Mutating a nanobody against an acyl carrier protein

The target is an acyl carrier protein from Actinomycetes, or possibly one domain of it.

Target sequence: MPAADPSLSTRLRGMSAGERERLLLDVVTECTSSVLGYHDPAELEPDLTFPEAGVDSLTATEIRGRIAARIGVPVPRARFDAGTTLAEAAVILAALVAEAHEASDV

Starting nanobody, numbered sequentially rather than by an antibody scheme: QVQLQESGGGLVQPGGSLRLSCAASGSIFDLSLVGWYRQPPGKQREWVATIGVLGRINYADSVKGRFAISRDNAKNTVYLQMNDLKPEDTAVYYCNARQYLDSSWGQGTQVTVSS

In silico complex, binder last:
């Protein structure tokens, strides 16, 4: 049974929108570098698209799954396209987290 | 914008140790991906180690087991503990912090390993 990282989920709820984007860029970078086998995660510059980083459809599915497990929020394929950069992915994830928080607060 | 300053370099004998510091000013350093890089004499800058926002650490093969990267967010500082130093570790050591779309480099600190 997959479980969210409770420390990360709690930390994200307590952050401003801009802080979420910064932290989520690190999550995207770590998950992407881990799946692709990069040694230095900083090689994944924020303005790379996922195909430019070497992501294909199989690894994209794995990366989204790892991110979803880390942040405790579903990461639907439909929110992303081939032109999405790592930085843009962080913005999209921050929006998904915010949507989940609003749904909980109702 | 983050400003970075390296310190702790110097002259040391082979087998010795040094601890480098990368101190940041004015910004949210704890939300930065921080790396150490080095430029040996006459060579291109090469990666040494990286520490992520969530604490994941990666090392270049040439330093694994001898170097240790760590961060102290209360002091806005990242450290590189360098043990069992060898002449091939001689270089200017630079830190880099990536904070979202912005990236900052320090000015570098010289490490010289010589008999």
């Amino acid at each position: 049974m997959p479980a969210a990282d409770p420390s990360l989920s709690t930390r994200l709820r307590g952050m401003s929108a801009g802080e979420r984007e910064r932290l989520l860029l690190d999550v995207v970078t770590e998950c992407t570098s881990s799946v692709l086998g990069y040694h230095d995660p900083a090689e994944l510059e924020p303005d790379l698209t996922f195909p430019e980083a070497g992501v294909d459809s199989l690894t994209a599915t794995e990366i989204r799954g790892r991110i979803a497990a880390r942040i405790g929020v579903p990461v639907p394929r439909a929110r992303f396209d081939a032109g999405t950069t790592l930085a843009e992915a962080a913005v999209i994830l921050a929006a998904l987290v915010a949507e989940a928080h609003e749904a909980s607060d109702v | 914008q983050v400003q970075l300053q390296e310190s702790g370099g110097g002259l040391v004998q082979p087998g010795g140790s040094l601890r480098l510091s990368c101190a940041a000013s004015g910004s949210i350093f704890d939300l930065s991906l921080v790396g150490w890089y080095r430029q040996p004499p006459g060579k291109q800058r090469e990666w040494v180690a990286t520490i992520g926002v969530l604490g994941r650490i990666n090392y270049a093969d040439s330093v694994k087991g001898r170097f240790a990267i760590s961060r102290d967010n209360a002091k806005n500082t990242v450290y590189l503990q360098m043990n069992d130093l060898k002449p091939e570790d001689t270089a200017v050591y630079y830190c880099n912090a990536r904070q979202y779309l912005d990236s900052s480099w320090g000015q570098g600190t010289q490490v010289t390993v010589s008999s």

Nothing here was measured: all structures and outcomes are computed predictions.

1. S32->G + N58->T + Y100->S is predicted to improve binding over the starting nanobody. In CDR2, N58 lay against target P41, whereas T58 hydrogen bonds to the backbone of target H39. In CDR1, G32 grazes target L23 and D26, where the serine had no lasting contact. In CDR3, S100 gives up the tyrosine's packing on target E21, R22 and L25. The whole binder also shifts, gaining a backbone hydrogen bond from L33 to target D26 and losing the bond from framework Y37 to target D40. No single mutation can take the credit, and all three carry forward.

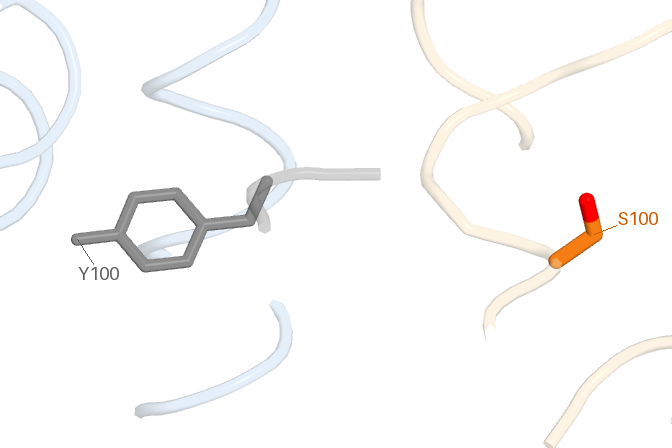
Y100->S with the old binder laid onto the new pose, old side chain gray and new orange; target residues are blue in close-ups, but none is near enough to draw here. Each close-up shows one of several predicted models, with close polar atoms joined by dashes; some don't hold up in repeat predictions, and the text doesn't count them.

2. R56->L, in CDR2, is computed to be favorable. The arginine hydrogen bonded to target S33 and the backbone of target Y38. Leucine cannot do that, but it keeps the packing and backbone hydrogen bond with target E30, and binder Y37 regains its bond to target D40. A compact nonpolar side chain may let the loop settle more easily than a long, charged one. L56 joins the best design so far.

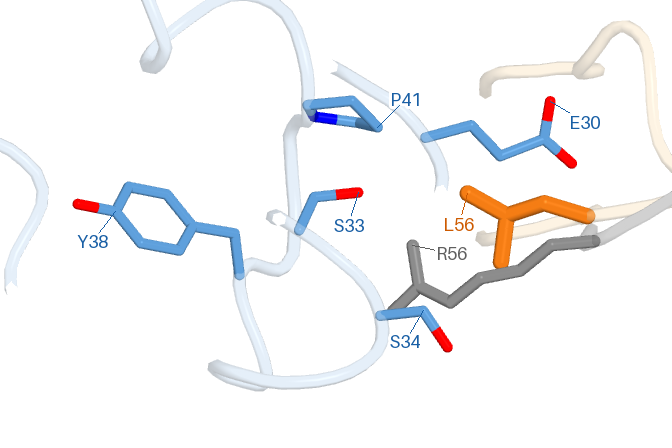
R56->L with target E30, S33, S34, Y38 and P41.

3. L33->W + S103->M is predicted to impair binding severely. In CDR1, L33 rested on target D26, T29, E30 and P41. The tryptophan reaches target A42 but loses both the E30 contact and the backbone hydrogen bond to D26. Binder position 103, in CDR3, makes no stable contact either way, so the bulky ring is the likelier cause, although this round does not separate the two. Neither mutation is kept.

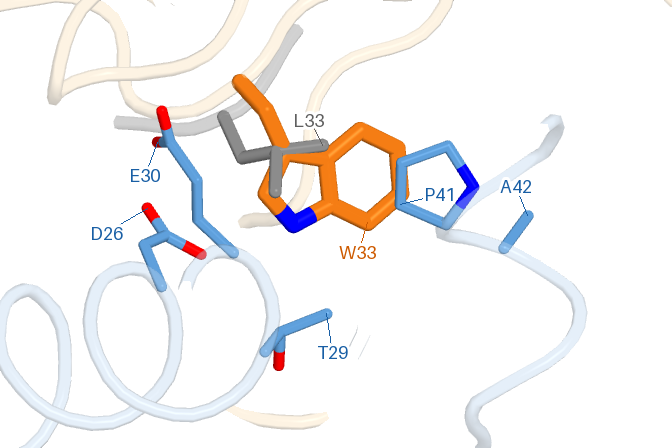
L33->W with target D26, T29, E30, P41 and A42.

4. L33->W + G52->Y is predicted to be helpful. In CDR2, G52 only brushed target E30, while Y52 lies against target E30, S33 and P41 and hydrogen bonds to S33. The binder shifts, leaving W33 on target P41 and A42 and bringing L54 onto target L8. Since W33 also appeared in the previous round, its effect may depend on its neighbors, with the tyrosine perhaps supporting a pose that has room for it. Both mutations carry forward.

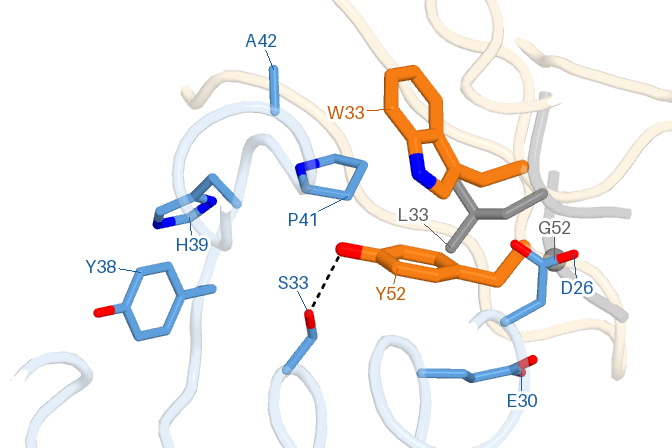
L33->W + G52->Y with target D26, E30, S33, H39, P41 and A42.

5. With F29->S + L54->H, predicted binding is greatly impaired. F29, in CDR1, only skimmed target R11. L54, in CDR2, sat among target L8, V27, E30 and R70, with a backbone hydrogen bond to E30. The variant cannot be placed reliably, so its contacts are unknown, but a polar histidine plausibly suits that partly hydrophobic patch poorly. The round 4 design stays.

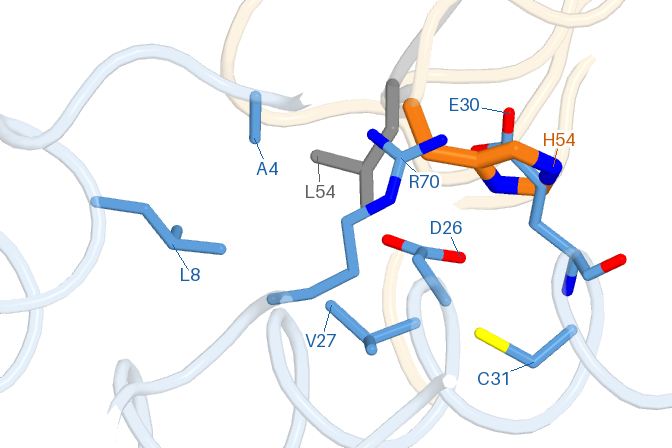
L54->H, laid onto the earlier design's pose, with target residues including L8, V27, E30 and R70.

6. D30->G + Y59->L + S100->F is computed to be favorable. F100 covers target E21, R22 and L25, which the serine did not hold, and nearby binder R98 and L101 settle on target P46. G30, in CDR1, gives up a salt bridge to target R11, and R98 loses one to target D26. Position 59, in CDR2, remains at the fringe of target H39. A ring lying on leucine and the aliphatic stems of charged side chains is a plausible source of the gain, though it is not isolated. All three enter the best design so far.

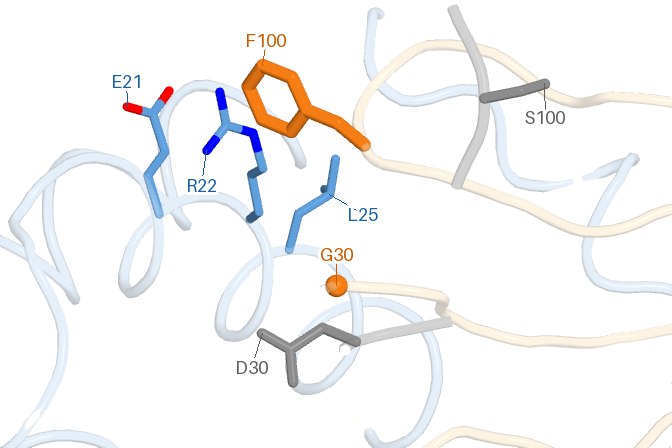
S100->F and D30->G, with the old binder laid onto the new pose, beside target E21, R22 and L25.

7. F29->S + L59->Y + S103->M is predicted to be harmless, with no real gain. S29 just reaches target R22, Y59 loses the leucine's faint touch on target H39, and M103 meets target A42 where the serine had no partner. These positions appear peripheral, and the round 6 design stays.

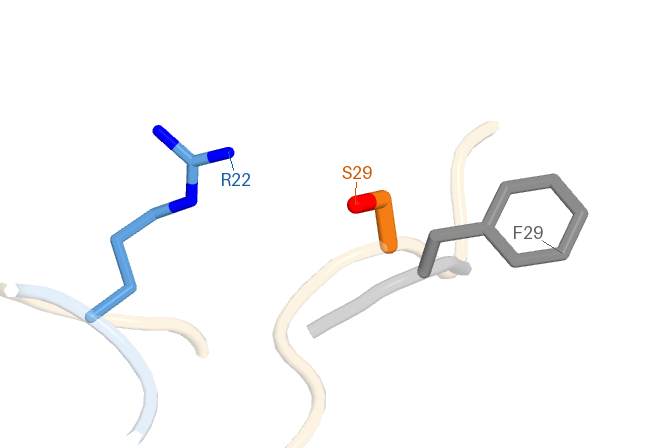
F29->S beside target R22.

8. W33->Y + G55->R + T58->S is computed to be highly unfavorable, and the set is dropped. W33 covered target P41 and A42, G55 made a backbone hydrogen bond to target E30, and T58 both touched target H39 and bonded to its backbone. No dependable pose emerges for the variant. Arginine may crowd a stretch of CDR2 whose backbone runs close to the target helix, but the smaller side chains at 33 and 58 could also cost packing.

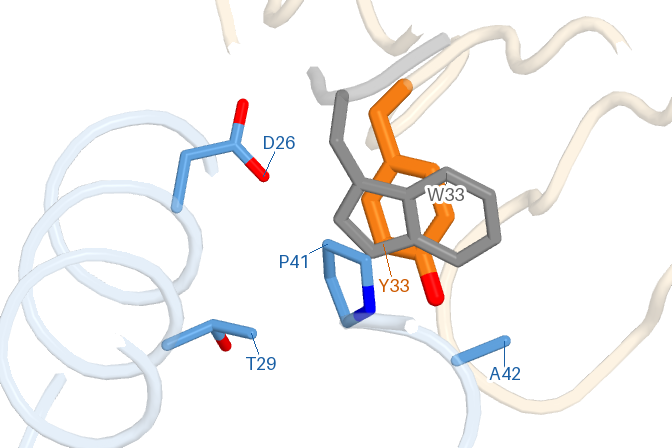
W33->Y with target D26, T29, P41 and A42.

9. L54->K + G55->A + L101->P is predicted to be very harmful. The new pose is too uncertain to read, so any explanation rests on the old contacts. Lysine would bring a positive charge near target L8, V27 and R70, alanine adds a methyl where the binder backbone bonded to target E30, and proline constrains CDR3 where leucine met target P46. Any of these could contribute, and none is kept.

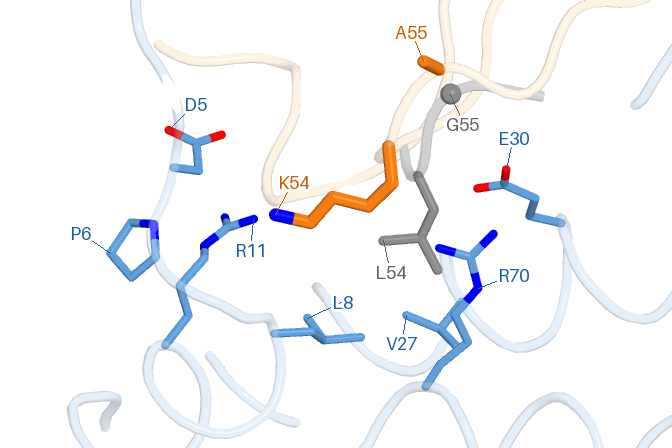
L54->K and G55->A, laid onto the earlier design's pose, with target residues including L8, R11, V27, E30 and R70.

10. For W33->Q + L54->T, the computed effect is strongly unfavorable. Both swap a hydrophobic side chain for a smaller, more polar one, at target P41 and A42 in the first case and target L8 and V27 in the second. Lost nonpolar packing is a reasonable guess, although there is no trustworthy pose to check it against. The best design so far is unchanged.

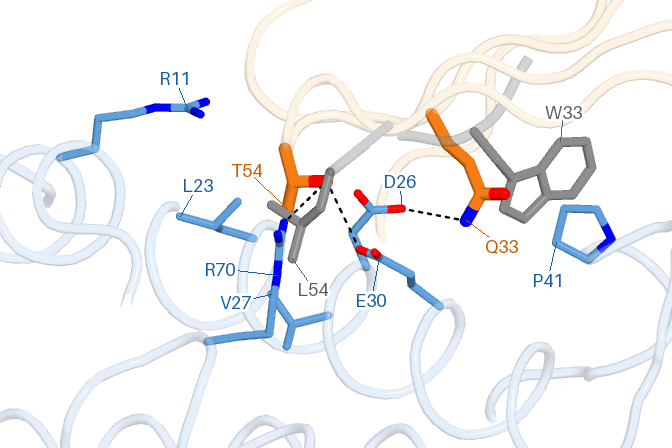
L54->T and W33->Q with target residues including D26, V27, E30, P41 and R70.

11. Y52->D + L54->Q + L101->V is predicted to impair binding sharply, and the variant's placement is unresolved. Aspartate removes the ring that spanned target E30, S33 and P41, and would put a negative charge near E30. Glutamine makes binder position 54 polar, while valine shortens the side chain that reached target P46. The effects cannot be separated, and all three mutations are discarded.

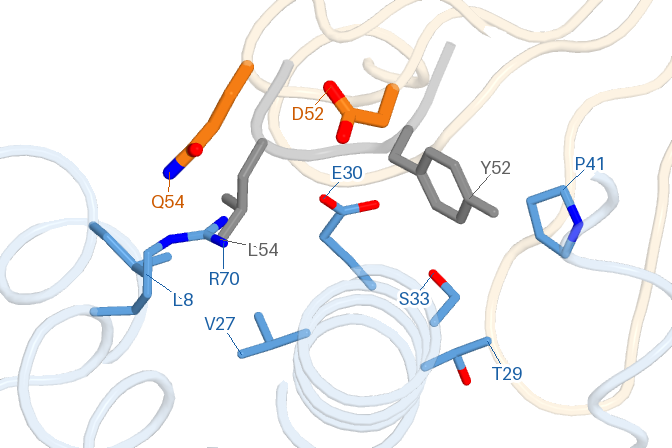
Y52->D and L54->Q with target residues including L8, V27, E30, S33 and P41.

12. L54->W + G55->S + L101->P is computed to be far less favorable than the best design so far, which stays. Tryptophan is hydrophobic but may be too large for the leucine's site between target L8 and R70. Losing glycine's flexibility beside target E30, or putting proline opposite target P46, could matter as much. Without a reliable pose, the question remains open.

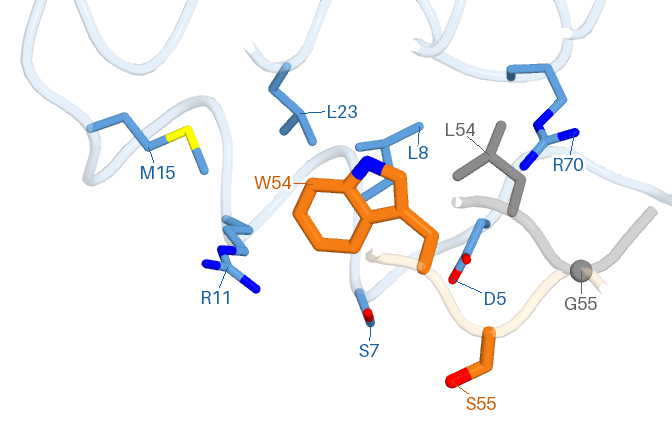
L54->W and G55->S with target residues including L8, R11, M15, L23 and R70.

13. F29->S + S103->M leaves predicted binding essentially unchanged. As in round 7, two previously unengaged positions pick up a light touch on target R22 and packing on target A42, so extra contact does not necessarily help. The tolerance of M103 also points toward W33 as the trouble in round 3, though the surrounding sequence differs. The pair is not adopted.

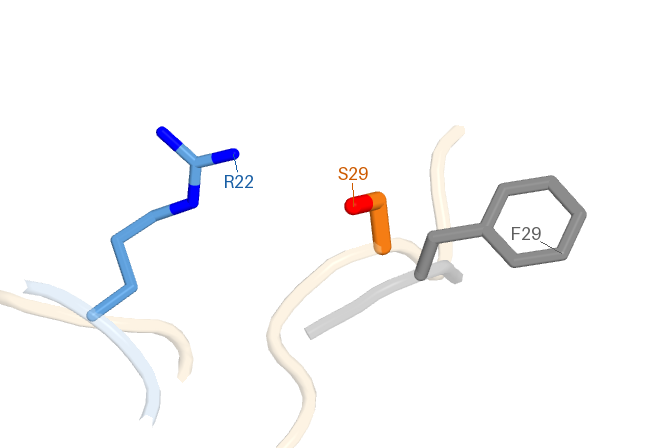
F29->S with target R22.

14. L31->F + T50->Y + L59->G is predicted to be severely harmful and is not kept. Binder L31 and L59 had only glancing contacts with target D26 and H39, respectively, while T50, in CDR2, sat directly against target P41. Binder W33 and Y52 already flank that proline, so another large ring may not fit. This is an inference, since the variant has no credible pose and the other mutations could disturb the loops.

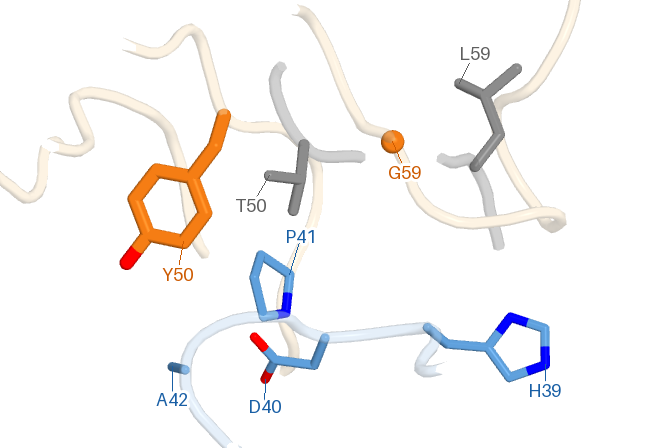
T50->Y and L59->G with target H39, D40, P41 and A42.

15. L54->H + D102->E is computed to be unfavorable. H54 still lies against target E30 and R70 but loses the leucine's contacts with target L8 and V27 and its backbone hydrogen bond to E30. Binder Y52 also lets go of target S33, and new CDR1 contacts with target E19, R22 and D26 do not appear to compensate. Position 102, in CDR3, has no stable target contact before or after, which makes histidine the probable cause. The round 6 design stays.

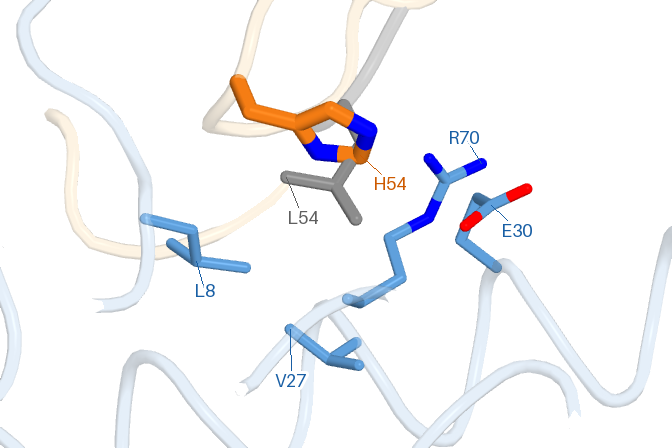
L54->H with target L8, V27, E30 and R70.

16. Y52->G on its own is predicted to impair binding greatly. It removes the ring that rested on target E30, S33 and P41, along with hydrogen bonds to target S33 and the backbone of target H39, and the binder can no longer be placed with confidence. As a single mutation, it shows that the modelled interface depends on Y52, and it supports the idea that the tyrosine mattered in round 4. Y52 is retained.

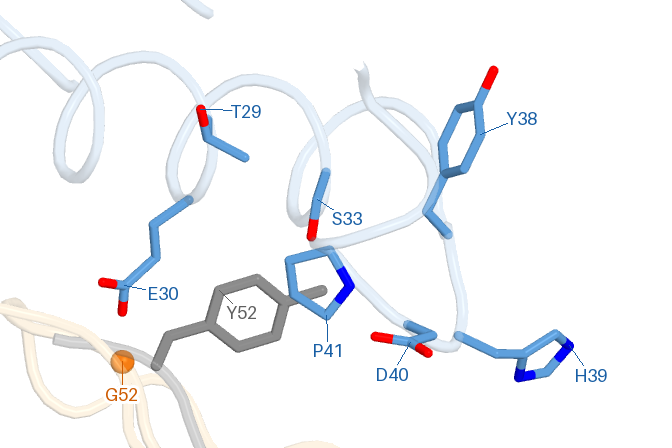
Y52->G with target residues including E30, S33, Y38, H39 and P41.

The best design overall is the one from round 6, carrying D30->G + S32->G + L33->W + G52->Y + R56->L + N58->T + Y59->L + Y100->F relative to the start. It is predicted to bind far better than the starting nanobody, with a confidently modelled interface.

Final sequence: QVQLQESGGGLVQPGGSLRLSCAASGSIFGLGWVGWYRQPPGKQREWVATIYVLGLITLADSVKGRFAISRDNAKNTVYLQMNDLKPEDTAVYYCNARQFLDSSWGQGTQVTVSS

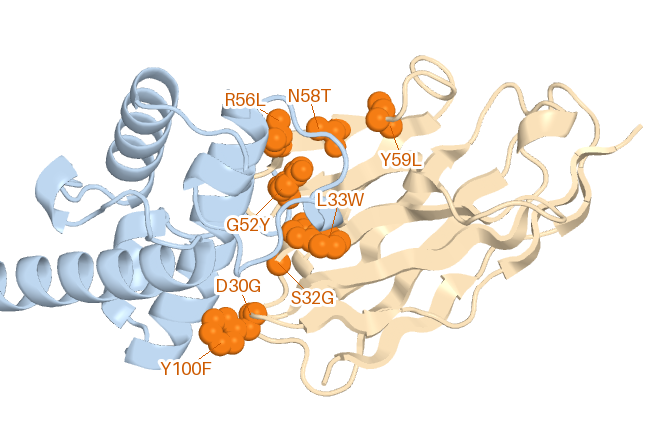
The final complex, with the target pale blue, the binder pale orange and the side chains that differ from the start as orange spheres.

Against this target, the predictions favor an interface built around CDR2. The clearest preference is tyrosine at binder position 52, combining ring packing on target E30, S33 and P41 with hydrogen bonding. Next is a medium-sized aliphatic side chain at 54, reaching target L8 and V27: every variant that replaces the leucine fares worse, although each has other mutations too. The backbone of binder residues 53 to 56 hydrogen bonds to target E30, with leucine preferred over arginine at 56 and glycine the safest choice at 55.

Around that core, binder W33 and T50 hold target P41, while T58 and framework Y37 and W47 engage the target's H39 and D40. In CDR3, F100 covers target E21, R22 and L25, and R98 and L101 meet target P46, though their individual contributions are untested. Binder positions 29 and 103 look tolerant. The predictions argue against glycine at 52 and, less directly, against an acid there, polar or oversized residues at 54, added bulk at 50 or 55, and tryptophan at 33 without Y52 beside it.